Interviewer: The target is a DUF3168 domain-containing protein from Bacteroidales.

Its sequence is: MEHLFNIIQTAIAEGMPGLTLVDEDYGQLQTNEETYPVTFPCVLIGVQGIDWQTITDDYQRGTATIVTKLCIDCYDDTHYTSGTADKVSERIGQFKQLHDIVRLLESDNATPLERTSSRWYSLPGAIKVYESTYECMIDEEPA

The starting minibinder is: QSPQERMLSLYIRLENMLLAQDAQESGAPAGAEGENRMTEAEANATPASIAELLRQIAEELRRQQ

Structure prediction before any mutation:
Amino acid sequence: MEHLFNIIQTAIAEGMPGLTLVDEDYGQLQTNEETYPVTFPCVLIGVQGIDWQTITDDYQRGTATIVTKLCIDCYDDTHYTSGTADKVSERIGQFKQLHDIVRLLESDNATPLERTSSRWYSLPGAIKVYESTYECMIDEEPA
Amino acid sequence: QSPQERMLSLYIRLENMLLAQDAQESGAPAGAEGENRMTEAEANATPASIAELLRQIAEELRRQQ
């Protein structure tokens, strides 16, 4: 799993050089305050879990669920000027770009990532979050 | 209902409709969460309904002058 995470992180950082941060999701957005320990725009990558199944005595196969969060500070966009619709389109473009990067990714022991859902929401402080959930199969071999 | 709240609501609707249209093309489930929860009309966005919303945004901007 560490290898797949590193592949995803590197691909996003290289494919989206405008991001200030590409990091593991360890709950940075889960706070009671409007000051988050990240810089914007950023992508947070979380492994939600792996459902392991034993295939043989020494061999397991897992279904991995991975969530990417594109996080954007939209404070200037809340001043509903004539340019705000263009800013909405720009954020959606970034979300599409992120998907185009992630959906091509695989590793030696993991099948290509397939998007199973997406969702979006606002956080306090004019923060927009765009999430995609991906699944792949991961094979584990004996040490 | 303040002028700022009306404009924010229109831009949330625009975002929901554009993202829903994109999700329809990919076939994956999609949706807004929390306070920005998407309406059924937004989930079924079409180029025509998006164009109408853009006209409503322009009209609201004019009214607030």

Designer: Every structure and outcome here comes from computed predictions, not from measurement.

Interviewer: What do the binder mutations Q4E and A43V do?

Designer: Q4, in the first helix, rests against the target's Y80, while A43, in the second, has no lasting contact. The pair is predicted to be neutral. E4 still meets Y80 and V43 stays uninvolved, so the starting design remains the parent, the design each round builds on.

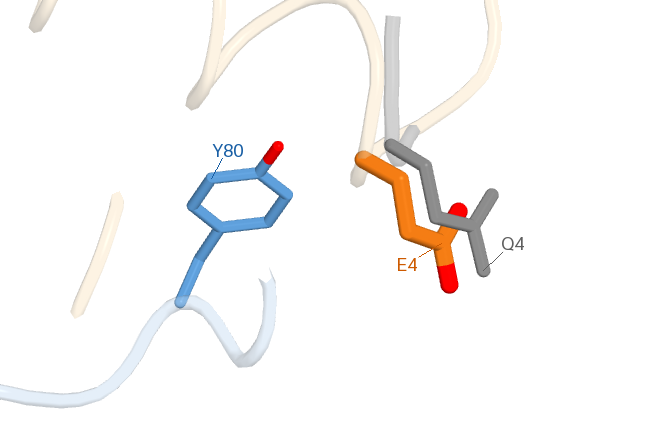
Q4E beside the target's Y80, with the old side chain gray, the new one orange and target residues blue. Dashes in these pictures mark polar contacts in a single prediction; the text goes by what most predictions agree on, which may be fewer bonds.

Interviewer: What about P3A?

Designer: P3, near the start of the first helix, has no steady partner on the target. The mutation is predicted to be tolerated, without gain. Alanine finds no partner either, and the parent stays.

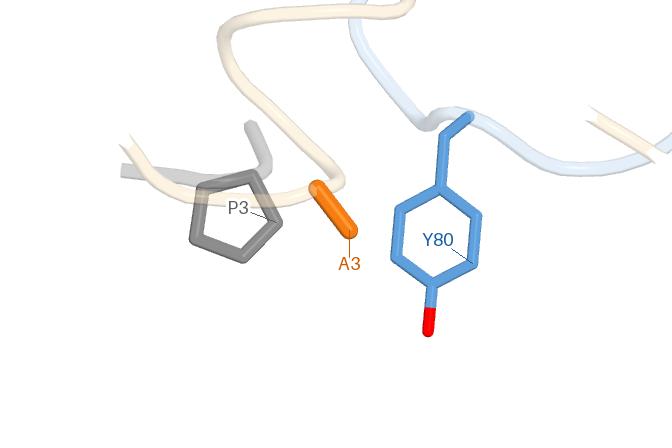
P3A, shown with the target's Y80.

Interviewer: And L19M?

Designer: The binder's L19 sits among the target's I92, F95, W120 and Y130. Predicted binding is essentially unchanged. Methionine reaches the same residues, and the binder's E15 now touches W120. A flexible hydrophobic side chain apparently serves about as well, but leucine is retained.

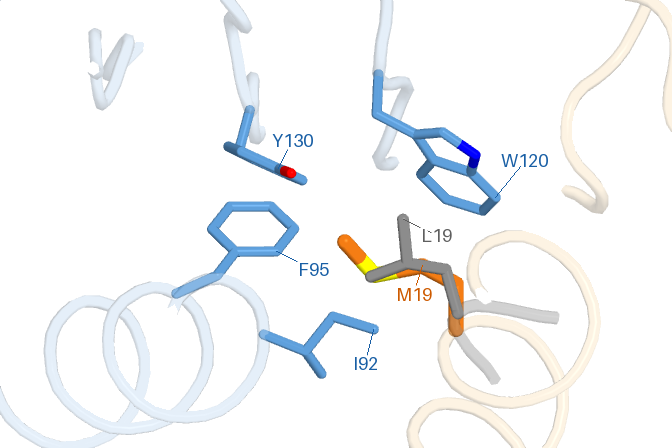
L19M among the target's I92, F95, W120 and Y130.

Interviewer: Suppose L19M comes with L14V?

Designer: L14, also in the first helix, lies against the target's A85 and V88. This combination is predicted to impair binding, and the binder's placement becomes uncertain. Since L19M alone seems harmless, suspicion falls on valine, which is shorter and less suited to a helix.

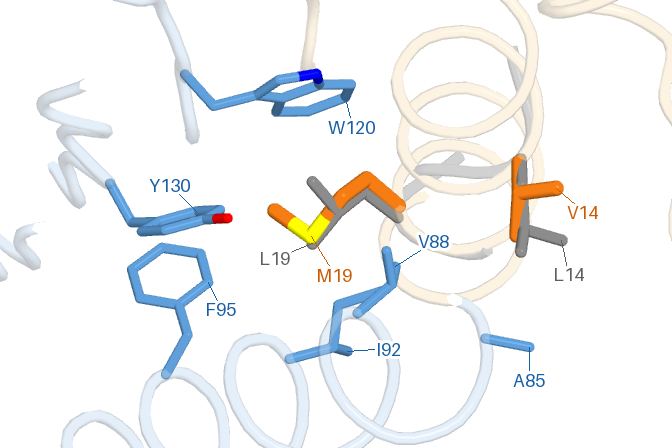
L14V and L19M with the target's A85, V88, I92, F95, W120 and Y130.

Interviewer: How does A32G fare?

Designer: A32, in the binder's strand, presses against the target's W120. The modelled interaction gets much stronger, and this variant becomes the parent. Glycine only grazes W120, but the binder's N36 now packs against that ring, and its E35 hydrogen-bonds to the target's S122. Removing the methyl group probably lets the following loop settle closer.

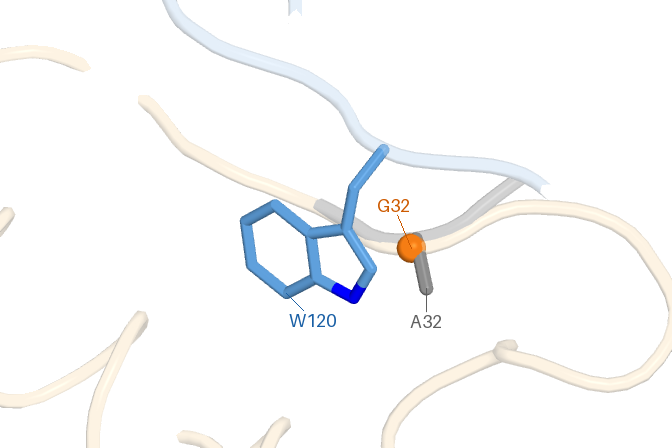
A32G beside the target's W120.

Interviewer: What about G32I at the same position?

Designer: Replacing the glycine that skims the target's W120 is predicted to diminish binding sharply. No reliable arrangement of the complex emerges. A branched side chain plausibly needs more room than the ring allows, so glycine stays.

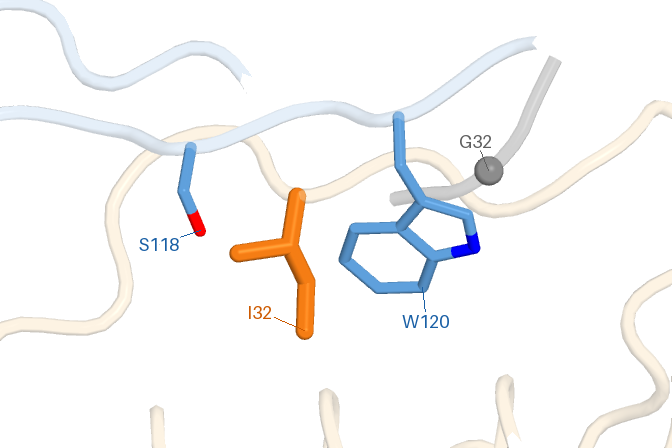
G32I laid onto the parent's pose, with the target's S118 and W120.

Interviewer: What happens with L19Y and A30H?

Designer: L19 occupies the target's patch of I92, F95, W120 and Y130, and A30, on the binder's strand, also touches W120. Together the mutations are predicted to be severely damaging, leaving no dependable pose. Both add bulk near W120, so crowding is plausible, though either could be responsible.

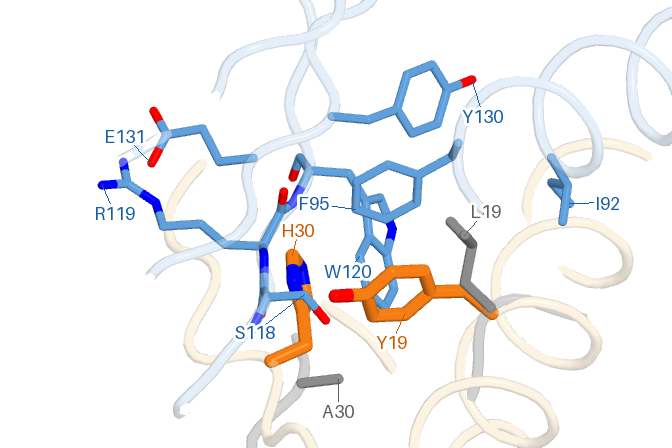
L19Y and A30H laid onto the parent's pose, with target residues including I92, F95, W120 and Y130.

Interviewer: And L14I?

Designer: Leucine here contacts the target's A85 and V88. With isoleucine, the modelled interaction gets weaker, and those contacts no longer hold. Like valine, isoleucine branches next to the backbone, which suggests that leucine's shape matters beyond its hydrophobicity.

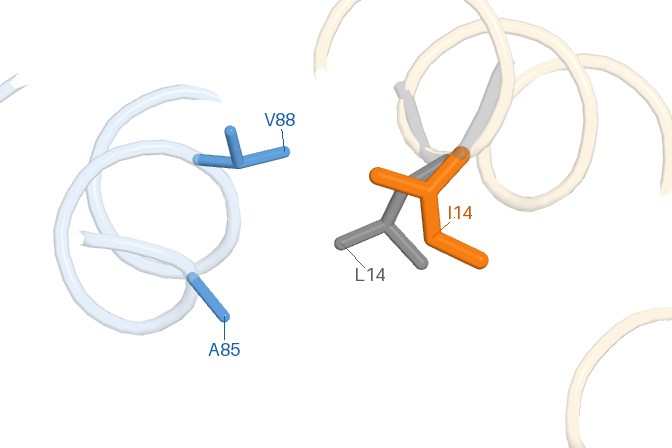
L14I with the target's A85 and V88.

Interviewer: What does L61S do?

Designer: L61, in the binder's third helix, leans on the target's T81 and S82. Serine is predicted to impair binding greatly, and the binder cannot be placed with confidence. A small polar residue probably gives up that packing and may also loosen the binder's own fold.

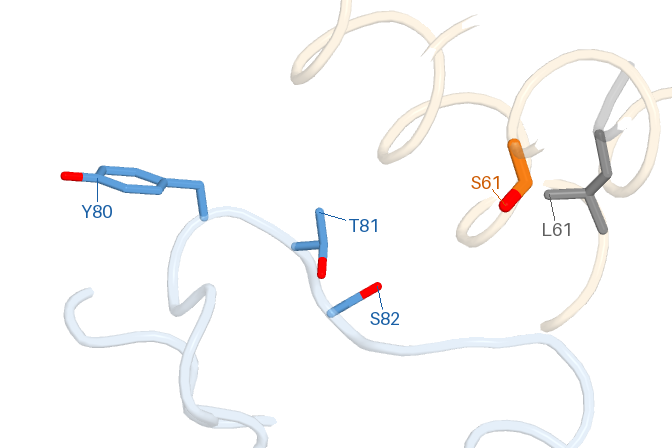
L61S with the target's Y80, T81 and S82.

Interviewer: How about A30S?

Designer: The alanine lies against the target's W120. This mutation is predicted to be deleterious. Serine still touches the ring, so the contacts don't explain the loss, though partly burying a hydroxyl may carry a cost.

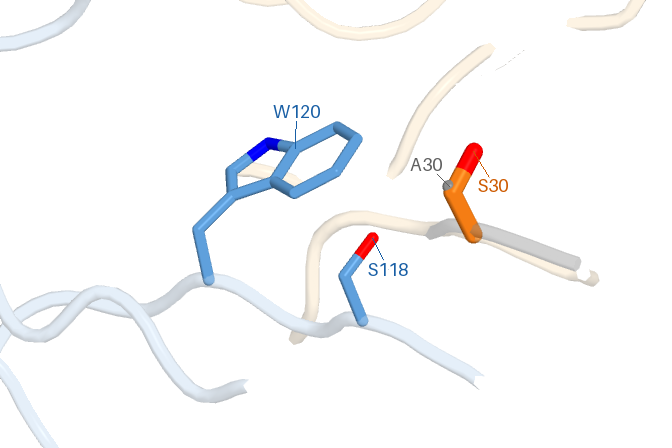
A30S with the target's S118 and W120.

Interviewer: What comes of Q4N with E15L?

Designer: Q4 touches the target's Y80. E15, in the same helix, forms salt bridges with the target's R91 and K128, hydrogen-bonds to Y130, and lies against V88 and I92. The modelled interaction becomes far weaker, with no trustworthy pose. Leucine cannot make those polar bonds, making it the likelier cause, although Q4N is not tested separately.

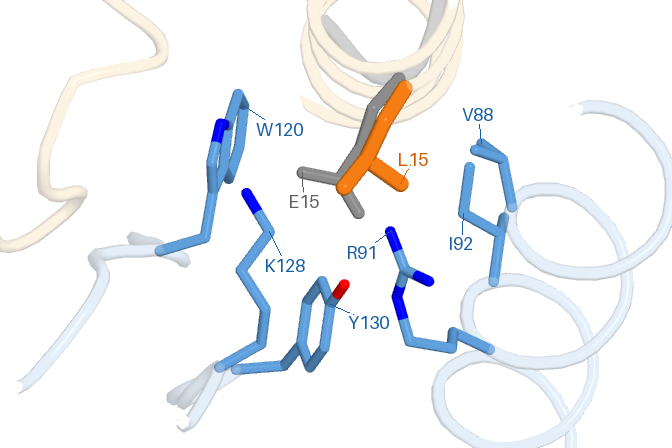
E15L laid onto the parent's pose, with target residues including R91, K128 and Y130.

Interviewer: And G31E together with G32A?

Designer: The backbone of G31 hydrogen-bonds to the target's S118 and W120, while G32 brushes W120. The pair is predicted to diminish binding. The backbone bonds survive, but alanine presses on W120 again, and the binder's E35 and N36 lose their contacts with S122 and W120, respectively. That reverses the gains seen with A32G, though glutamate may contribute too.

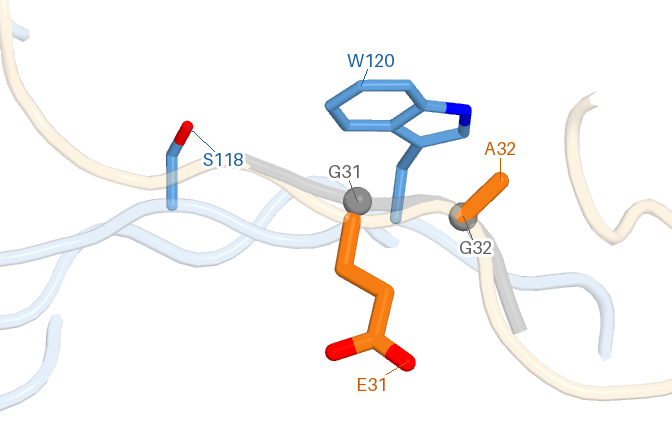
G31E and G32A with the target's S118 and W120.

Interviewer: What about L8K together with G31R?

Designer: L8, in the first helix, hardly reaches the target's Y80, and G31 makes those backbone bonds. This pair is predicted to improve binding, and both mutations join the parent. K8 packs against Y80, while R31 preserves the strand pairing despite sitting near the target's R119, another positive charge. The added packing might help, but neither mutation can be credited alone.

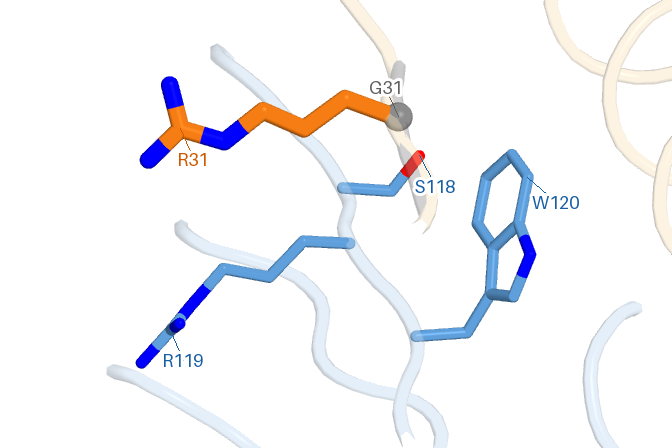
G31R with the target's S118, R119 and W120.

Interviewer: How do M7D and E15M fare?

Designer: M7, in the first helix, rests on the target's Y80, and E15 bonds with the target's R91, K128 and Y130. The combination is predicted to be highly damaging, and the binding geometry is unresolved. Losing the glutamate's charge would fit the E15L round, but putting aspartate against an aromatic ring could also hurt.

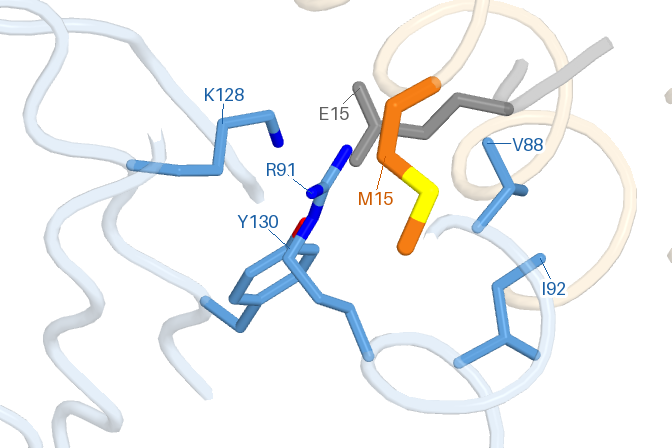
E15M with the target's V88, R91, I92, K128 and Y130.

Interviewer: What does Y11F do?

Designer: Y11, in the first helix, contacts the target's Y80, T84 and A85 and hydrogen-bonds to the backbone of T81. The change is predicted to be neutral. Phenylalanine keeps the packing without that bond, suggesting the ring does most of the work. The parent keeps tyrosine.

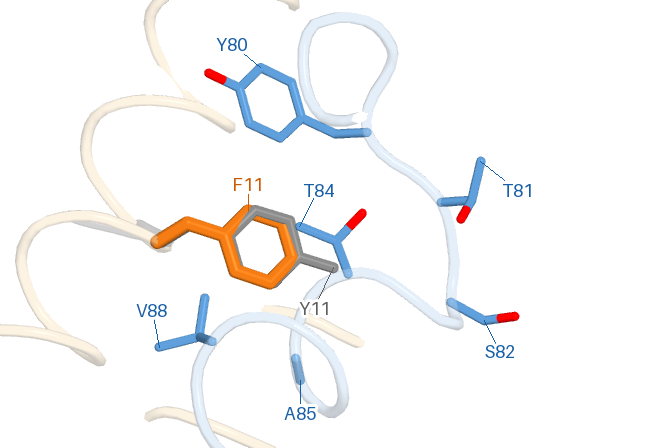
Y11F with target residues including Y80, T81, T84 and A85.

Interviewer: And M38F?

Designer: M38 reaches from a binder loop to the target's W120. Phenylalanine is predicted to be strongly deleterious. It still touches W120, so the contacts offer no clear explanation. Perhaps a rigid ring fits less easily than flexible methionine.

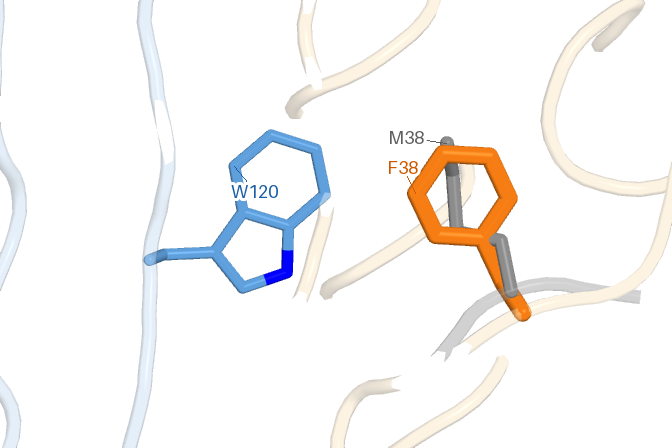
M38F beside the target's W120.

Interviewer: What happens with A28I?

Designer: A28, in the loop before the binder's strand, touches the target's R115 and T116. The mutation is predicted to boost binding and is carried forward. Isoleucine keeps those contacts and extends to the target's S117, which the binder's P29 now meets too. The larger side chain probably covers this stretch of strand more fully.

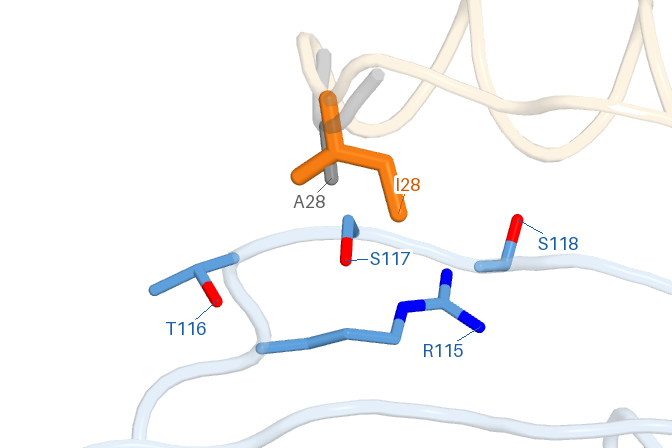
A28I with the target's R115, T116, S117 and S118.

Interviewer: How about S26W with A30T?

Designer: S26, at the end of the first helix, hydrogen-bonds to the target's R115, and A30 rests on the target's W120. The pair is predicted to be tolerated, with no advantage, so the parent stands. Tryptophan trades the hydrogen bond for packing against the target's H99, R103 and R115. Threonine keeps the W120 contact and adds hydrogen bonds to the target's S118. Gains and costs may cancel, so extra contacts need not mean better predicted binding.

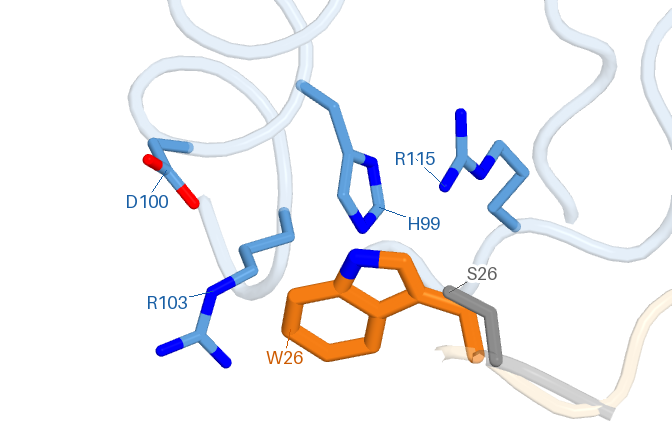
S26W with the target's H99, D100, R103 and R115.

Interviewer: And G32P?

Designer: G32 makes only glancing contact with the target's W120. With proline, the modelled interaction gets much weaker. Proline presses on the ring, and an added contact between the binder's M7 and the target's Y80 doesn't compensate. As with alanine and isoleucine, a side chain here seems to get in the way, and proline also restricts the backbone.

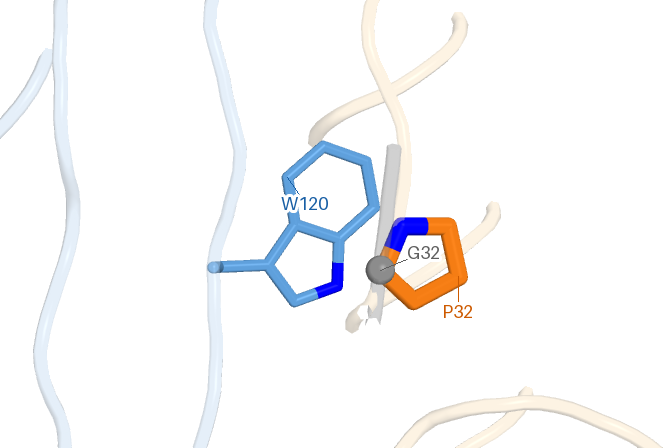
G32P beside the target's W120.

Interviewer: Which design comes out best overall?

Designer: The one carrying L8K, A28I, G31R and A32G. It is predicted to bind far better than the start, and its interface is modelled with confidence.

Its sequence is: QSPQERMKSLYIRLENMLLAQDAQESGIPARGEGENRMTEAEANATPASIAELLRQIAEELRRQQ

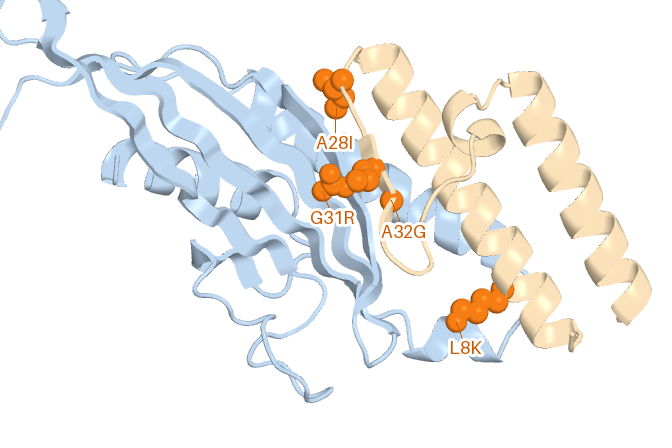
The final complex, with the target pale blue, the binder pale orange and side chains that differ from the start as orange spheres.

Interviewer: So what does this target want from a binder?

Designer: The predictions favor a helix that combines hydrophobic packing with a well-placed negative charge. That means an aromatic ring at binder position 11, leucine at 14 against the target's A85 and V88, and leucine or methionine at 19 in the patch around the target's F95 and W120. Glutamate at 15 suits the target's R91, K128 and Y130, although its replacements appear only in paired mutations. Leucine at 61 adds support from the third helix.

They also favor a strand whose backbone pairs with the target's S118 and W120. Around that tryptophan, the preferred binder residues are glycine at 32, alanine at 30 and methionine at 38. Isoleucine at 28 extends the packing along the target's strand, and lysine at 8 with arginine at 31 is favored as a pair.

The predictions argue against a side chain at 32, branching near the backbone at 14, serine at 30 or 61, phenylalanine at 38, and rings at 19 and 30 together. Around the target's W120, a close fit appears to matter more than added bulk.